A nanobody and its variants against a ubiquitin-like domain protein

The target is a ubiquitin-like domain-containing protein from Adineta steineri, and the sequence shown may be a single domain of it.

Target sequence: MIKVWFQRNQNIPTKTSINPDADIDDLKQKIFDTTDVEQYQTMYNGIILKPSAKIPQDTTDDMPIVFTKIDIVPPSGKPKKFN

Starting binder, a nanobody (VHH): EVQLVESGGGVVQPGRSLRLSCAASGFTLDNYVDHWVRQAPGKGLEWIGNIYDPDNISYNPSLKSLVTISRDDSTNTLYLQMNSLRAEDTAIYYCARVDFDPRLGTPSTYWGKGTLVTVSS

In silico complex, binder last:
């Protein structure tokens, strides 16, 4: 097991333990319990991490893995209406 | 200037298939993820799925059996294949790209203008 620091959106960083062979998808499934988990993008050290990427083993509370949900807002900044 | 342009929408009969395209231009970063999203009449936005590369594609579980996302990097074009279309698939379909420029320090999300698909007899 390795310790992994992560942050959801703008929340305070926290840590969890996970198998050292796990990927980002495994981490997401562990820390999210909703069907919208795949809408979260993963950032570490300025890089977008794909689901199959290995979990960085050098995370800290000052440099966590950051998960941010995509902001689904159309280009006009207003939802289009269908009536 | 970065741009995403959807195409391939129109009126189709139920049970037919349709492939939507999203042409990306002006992007210089190679660290991004692309999404498809739709908005049906009188409803909010519904996430369809995303693609990082051919081995990292995810779908909305309720739509997984009906859609396939792919991307052709040689033409910088994102695709959405839709099969066995139903009236409830009538919507405006959008593509979106999330990328990261290290100089900006935060990710950026870019949206296309959308393409209308109407499934009607």
């Amino acid at each position: 097991m390795i310790k992994v620091w992560f942050q959801r959106n703008q929340n305070i960083p926290t840590k969890t333990s996970i198998n050292p062979d796990a990927d980002i998808d495994d981490l997401k499934q562990k820390i999210f319990d909703t069907t919208d988990v795949e809408q979260y993008q993963t950032m570490y050290n300025g890089i977008i991490l794909k689901p199959s990427a290995k979990i960085p083993q050098d995370t800290t509370d000052d440099m966590p893995i950051v998960f941010t949900k995509i902001d689904i807002v159309p280009p006009s900044g207003k939802p289009k209406k269908f009536n | 200037e970065v741009q995403l342009v959807e195409s391939g929408g129109g009126v189709v009969q139920p049970g037919r298939s349709l492939r939507l395209s999203c042409a990306a231009s002006g992007f210089t970063l190679d660290n991004y993820v692309d999404h498809w999203v739709r908005q049906a009449p009188g409803k909010g936005l519904e996430w369809i799925g995303n693609i990082y590369d051919p081995d990292n594609i995810s779908y909305n579980p309720s739509l997984k059996s009906l859609v396939t996302i792919s991307r052709d990097d040689s033409t910088n074009t994102l695709y959405l294949q839709m099969n066995s279309l139903r009236a409830e698939d009538t919507a405006i379909y959008y593509c979106a790209r999330v990328d990261f420029d290290p100089r900006l320090g935060t990710p950026s999300t870019y949206w296309g203008k959308g393409t209308l698909v109407t499934v009607s007899s």

Numbering runs sequentially along each chain and follows no antibody scheme. The site on the target comprises the helical residues E38 and Q39, the strand residues Y40 to M43 and T68, and the loop residues G46 to S52, I70 and P75. It mixes nonpolar side chains, such as M43, I48 and I70, with polar and charged ones, such as E38, Q41 and K50.

In the starting design, binder N31 in CDR1 lies against target I47 and I48. In CDR2, binder Y52, D53 and N56 cover the target loop from I48 to S52. In CDR3, binder V98 meets target Q41 and I70, while binder F100 meets target M43, G46 and I48. The framework also takes part, with binder W47 resting on target E38 and Q39.

All structures and binding outcomes here are computed, not measured. Each round mutates the binder and compares the variant with the parent, the best design up to that point.

1. The Y52N + P107A variant is predicted to bind far worse than the parent. In the parent, binder Y52 in CDR2 lies against target I48, K50 and P51, while binder P107 in CDR3 only grazes target Q41. The variant cannot be placed on the target with confidence, so its contacts are unknown. Trading a broad aromatic ring for a small amide plausibly removes important packing, but this round cannot separate the two mutations. The starting design remains the parent.

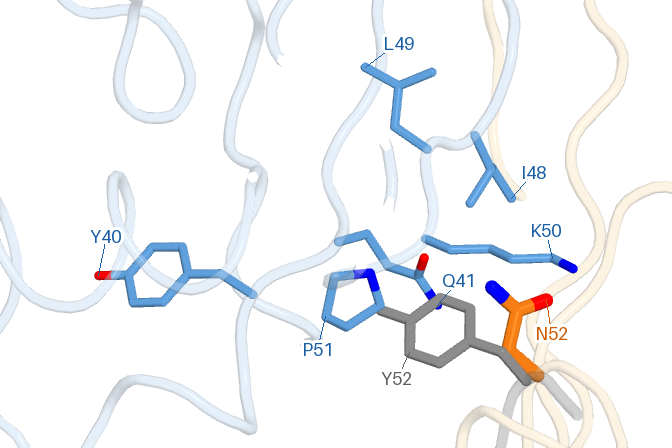
Y52N is shown with target Y40, Q41 and I48 to P51, with the old side chain in gray, the new one in orange and the target's residues in blue. Each close-up shows one of several predicted models, with close polar atoms joined by dashes; the description keeps to bonds found in a majority of the models.

2. D99L appears beneficial to predicted binding. Binder D99 in CDR3 makes only glancing contact with target I48, and the leucine has no consistent target contact at all. The gains lie elsewhere: binder N31 forms a hydrogen bond to the backbone of target G46, binder P102 settles against the same glycine, and binder W111 meets target P74. The effect is therefore probably indirect, arising from a change in loop shape or from the removal of a charge near a nonpolar surface. D99L is carried forward.

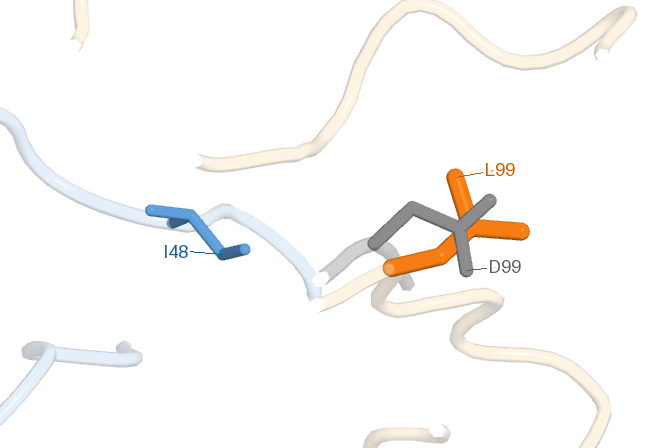
D99L is shown with target I48.

3. The V98I variant probably binds less strongly, according to the model. Binder V98 in CDR3 fits against target Q41 and I70, whereas isoleucine only brushes target Q41 and I48, and the binder shifts position. Binder W47 gains contact with target I72, but the contacts of binder N31 and P102 with target G46 disappear, as does a hydrogen bond from binder H35 to target Q41. Isoleucine is just one carbon larger than valine, which suggests that there is little spare room here. The parent is kept.

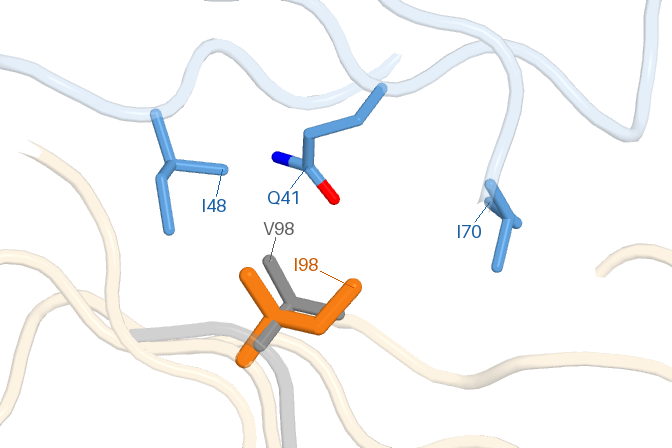
V98I is shown with target Q41, I48 and I70.

4. If the binder is given Y32H + R103E, it is expected to bind the target better. Binder position 32 in CDR1 skims target I48 as either tyrosine or histidine, and position 103 in CDR3 has no stable target contact with either charge. Binder N31 even loses its contacts with target G46 and I47, and binder F100 its packing against target I48. The contacts do not explain the improvement, and neither mutation can be credited alone. Both pass into the new parent.

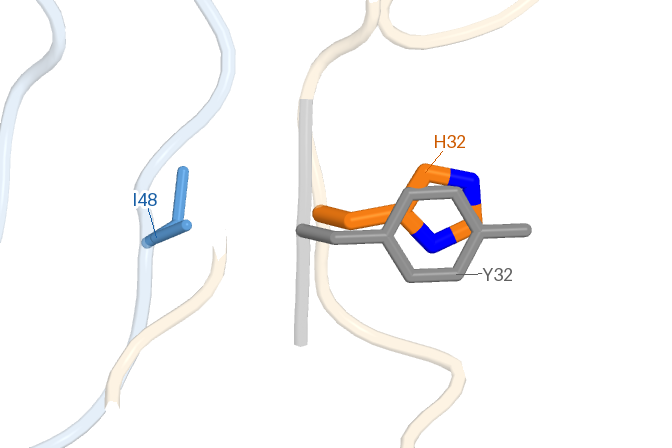
Y32H is shown with target I48.

5. For V98I on this new parent, the computed verdict is detrimental. This time the isoleucine keeps the valine's contacts with target Q41 and I70, but binder V33 in CDR1 loses its packing against target Q41. The same mutation has now fared worse in two backgrounds, each time costing another binder residue its contact with that glutamine. The extra bulk may disturb the way several side chains share it. Valine stays.

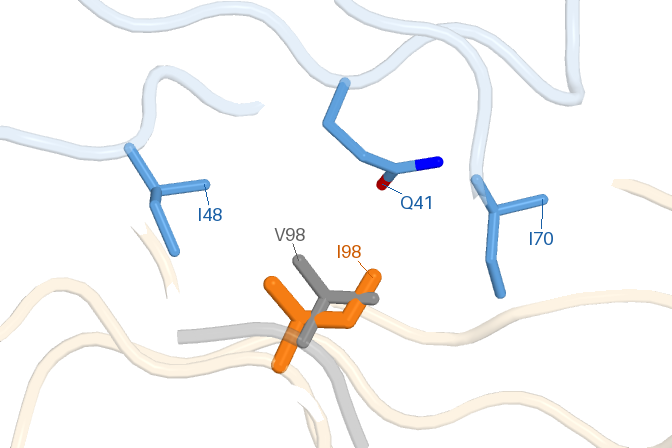
V98I is shown among target Q41, I48 and I70.

6. Y52L appears highly detrimental to predicted binding. Binder Y52 spans target I48, K50 and P51, and with leucine in its place the model finds no reliable arrangement of the complex. Because the mutation is made alone, it shows that nonpolar character is not enough at this position. A flat ring can probably cover the isoleucine, the proline and the hydrocarbon part of the lysine in a way that a shorter, branched side chain cannot. The parent is unchanged.

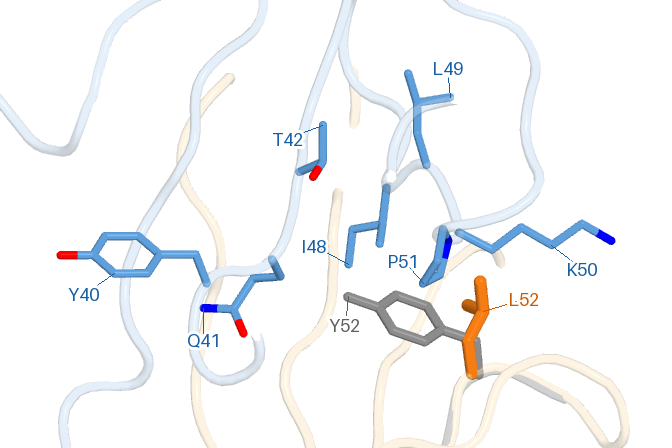
Y52L, with the variant laid onto the parent's pose, is shown with target Y40 to T42 and I48 to P51.

7. The N56Y variant is modelled as binding much less strongly. Binder N56 in CDR2 rests on target K50 and P51 and forms hydrogen bonds to both the backbone and the side chain of target S52. Tyrosine lies against target P51 and S52 but makes neither bond. The short amide seems to have the reach and geometry that this loop requires, and a larger surface does not make up for its loss. The mutation is dropped.

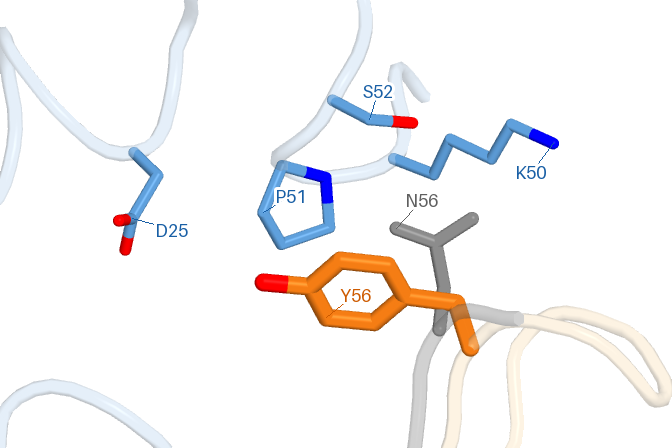
N56Y is shown with target D25, K50, P51 and S52.

8. Given T106G, the binder is predicted to bind the target better. Binder T106 in CDR3 has no lasting contact with the target, and the glycine only just reaches target M43. So light a touch is unlikely to account for the gain. Glycine allows backbone angles that a β-branched residue resists, so it may let the loop settle more comfortably. T106G joins the parent.

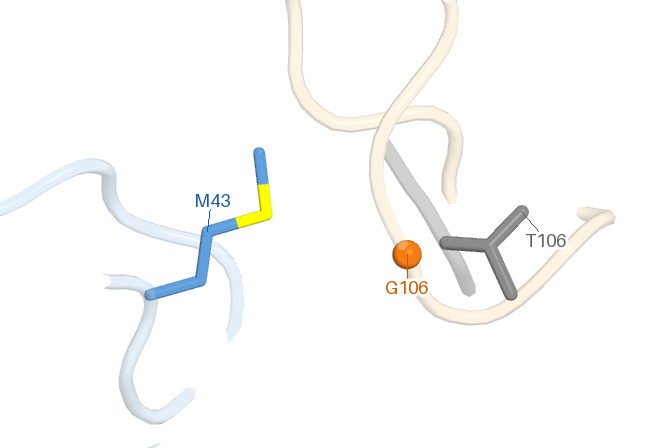
T106G is shown with target M43.

9. The prediction for the G106I variant is weaker binding. The faint contact of binder G106 with target M43 disappears, and isoleucine finds no steady partner in its place. Binder Y110 gains contact with target P79, while binder V98 parts from target I70. Threonine and isoleucine differ in polarity but are both β-branched, and both rank below glycine, which supports a preference for small size or backbone freedom. Glycine is retained.

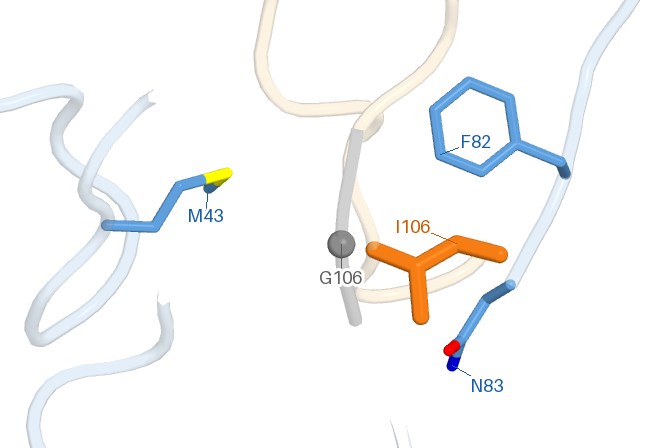
G106I is shown with target M43, F82 and N83.

10. T109W appears strongly detrimental to binding in the model. Binder T109 in CDR3 grazes target I70, whereas tryptophan packs against it and the binder moves on the target. Binder Y110 picks up target K81 and F82. However, binder V98 loses target I70, binder V33 loses target Q41, and binder N50 loses its hydrogen bond to the backbone of target E38. The large ring seems to win its own contact by displacing more valuable ones. The parent stands.

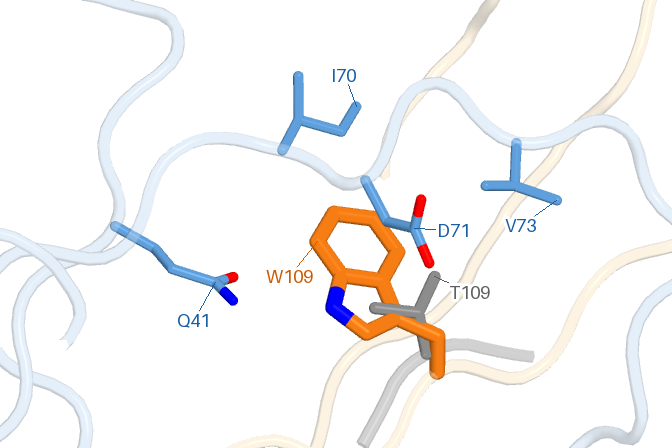
T109W is shown with target Q41, I70, D71 and V73.

11. The V33T variant probably binds much less strongly, the model predicts. Binder V33 in CDR1 lies against target Q41 and I48. Threonine keeps the contact with target Q41 and adds a hydrogen bond to it, but gives up target I48. Binder H35 meanwhile loses its own hydrogen bond to target Q41, and binder W111 leaves target I70. Valine and threonine are close in shape, so polarity is the likely cause: the hydroxyl may compete with the histidine while removing nonpolar surface. V33T is not kept.

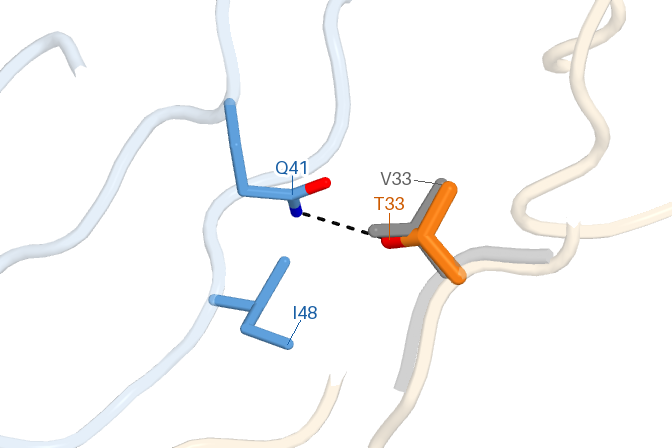
V33T is shown with target Q41 and I48.

12. If the binder is given N31G + P107N, it is expected to bind the target far worse. Binder N31 in CDR1 packs against target I48 and forms a hydrogen bond to its backbone, and glycine retains only a slight touch. Binder P107 in CDR3 sits on target M43 and T68, whereas asparagine merely brushes these and target Q41 and I48. Binder V33 also loses target Q41. Both mutations turn close contacts into loose ones, so either or both may be responsible. Neither is carried forward.

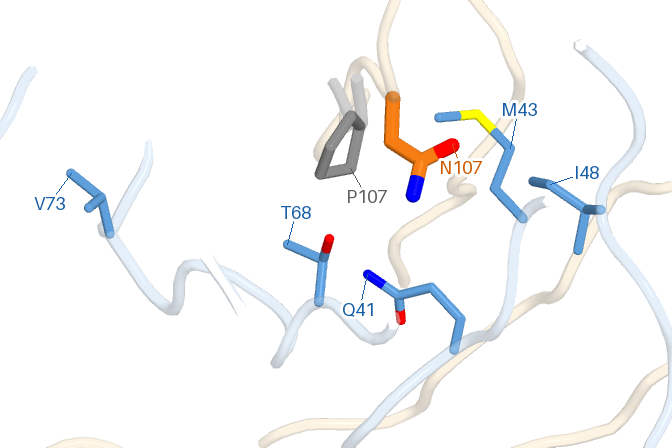
P107N is shown with target Q41, M43, I48, T68 and V73.

13. On the Y52R variant, the computed verdict is severely detrimental. The packing of binder Y52 against target I48, K50 and P51 gives way to a complex too uncertain to describe. Arginine is long enough to reach these residues, but it is flexible and would bring a positive charge near target K50. Together with the earlier variants at this position, the result suggests that the site favors the rigid aromatic face of tyrosine. The parent is kept.

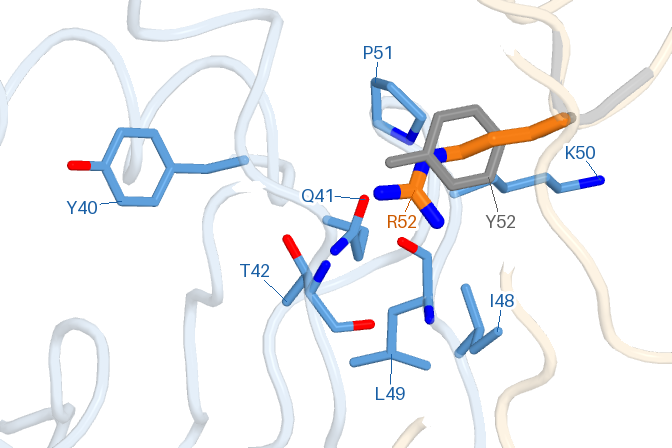
Y52R, with the variant laid onto the parent's pose, is shown with target Y40 to T42 and I48 to P51.

14. S108G appears inconsequential for predicted binding. Binder S108 in CDR3 has no consistent target contact, and the glycine lightly touches target K81 and F82. Binder L45 gains target V73 and binder Y110 gains target K81, while binder V98 loses target I70. These changes may offset one another, or each may matter little. The benefit of glycine at binder position 106 does not extend to this nearby position, and the parent keeps its serine.

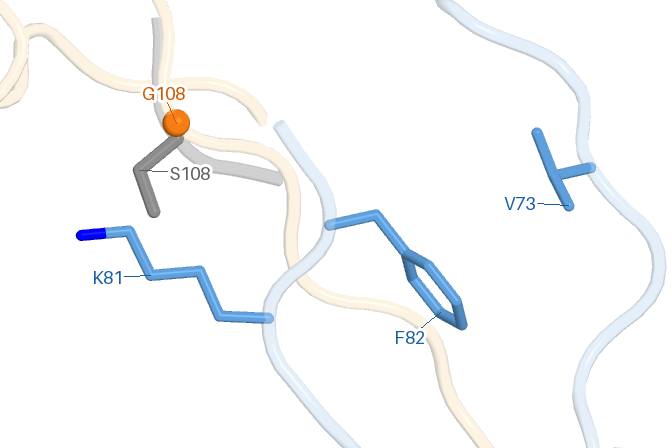
S108G is shown with target V73, K81 and F82.

15. The V98D variant is predicted to bind much less strongly. Binder V98 touches both target Q41 and I70. Aspartate stays against the glutamine and forms a hydrogen bond to it, but loses the isoleucine. Target Q41 in turn loses the packing of binder V33 and the hydrogen bond from binder H35. Binder P107 also parts from target T68, although binder L45 gains target V73. Burying a charge probably costs more than the new hydrogen bond repays, and like isoleucine, aspartate seems to unsettle its neighbors. Valine stays.

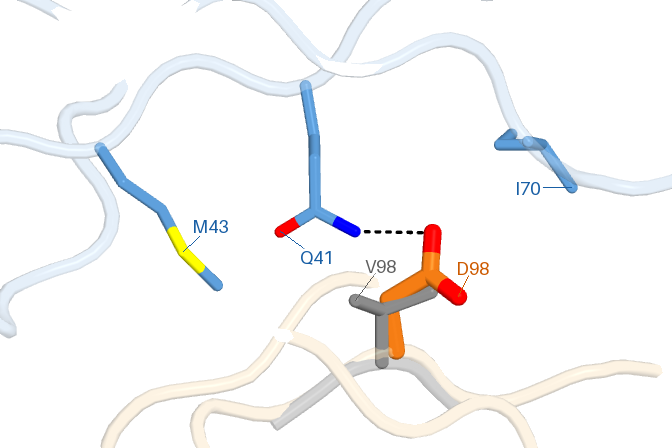
V98D is shown with target Q41, M43 and I70.

16. With F100S + P107F, the binder is expected to bind the target worse. Binder F100 in CDR3 rests on target M43 and G46, and serine keeps the contact with the methionine while forming a hydrogen bond to the glycine's backbone. Phenylalanine at binder position 107 extends the proline's contacts with target M43 and T68 to include target Q41, T42 and I48. The binder shifts, however, and its V98 and W111 both lose target I70, while its L45 gains target V73. The wider contact may come at the expense of overall fit, though the two mutations cannot be judged separately. The parent is retained.

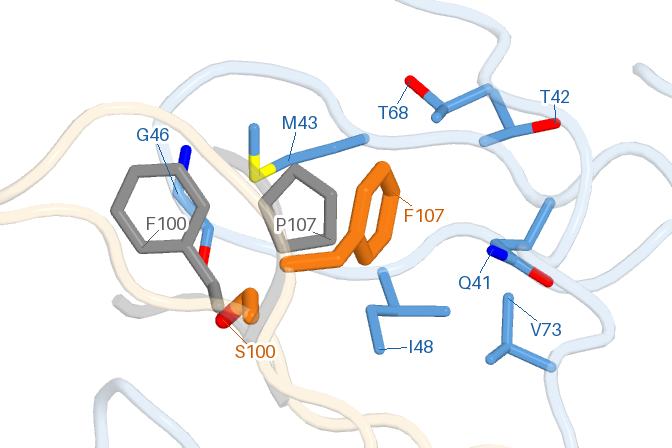
F100S + P107F is shown with target Q41, T42, M43, G46, I48, T68 and V73.

The best design in the series is the parent established in round 8. It carries Y32H + D99L + R103E + T106G, is predicted to bind far better than the starting design, and has a confidently modelled interface.

Final sequence: EVQLVESGGGVVQPGRSLRLSCAASGFTLDNHVDHWVRQAPGKGLEWIGNIYDPDNISYNPSLKSLVTISRDDSTNTLYLQMNSLRAEDTAIYYCARVLFDPELGGPSTYWGKGTLVTVSS

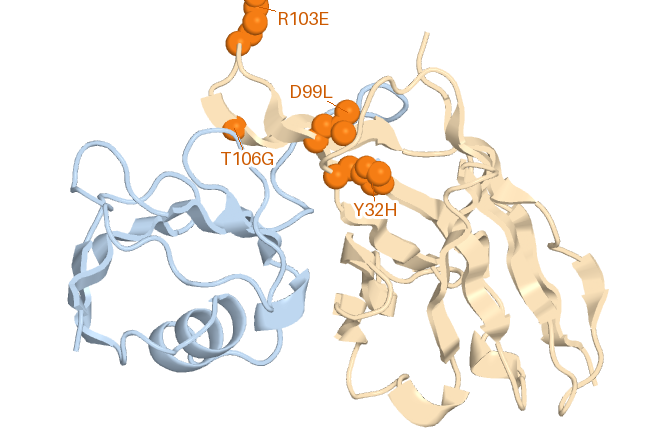
The whole final complex is shown with the target in pale blue, the binder in pale orange and the side chains that differ from the start as orange spheres.

Against this target, the predictions favor a binder that holds the target loop from I48 to S52 through both packing and polar contacts. Binder position 52 is best served by tyrosine, lying across target I48, K50 and P51, and position 56 by asparagine, with its hydrogen bonds to target S52. In the best design, binder D53 adds a salt bridge to target K50, binder N31 bonds to the backbone of target I48, and binder W47, N50 and S58 engage target E38, although none of these five is tested alone.

Around target Q41 and I70, the predictions favor compact nonpolar side chains, with valine at binder positions 33 and 98 and binder H35 supplying the hydrogen bond to the glutamine. Binder W111 covers target I70 and P75. Binder F100 and P107 cover target M43 and seem worth keeping, though the evidence comes only from paired mutations.

The favored changes lie where the binder makes little direct contact: leucine at 99, glycine at 106, and histidine at 32 together with glutamate at 103. The predictions argue against replacing binder Y52 or N56, adding bulk at binder positions 98, 106 or 109, and putting polar groups at 33 or 98. A new contact or hydrogen bond tends to be a poor trade when it displaces those already made around target Q41 and I70.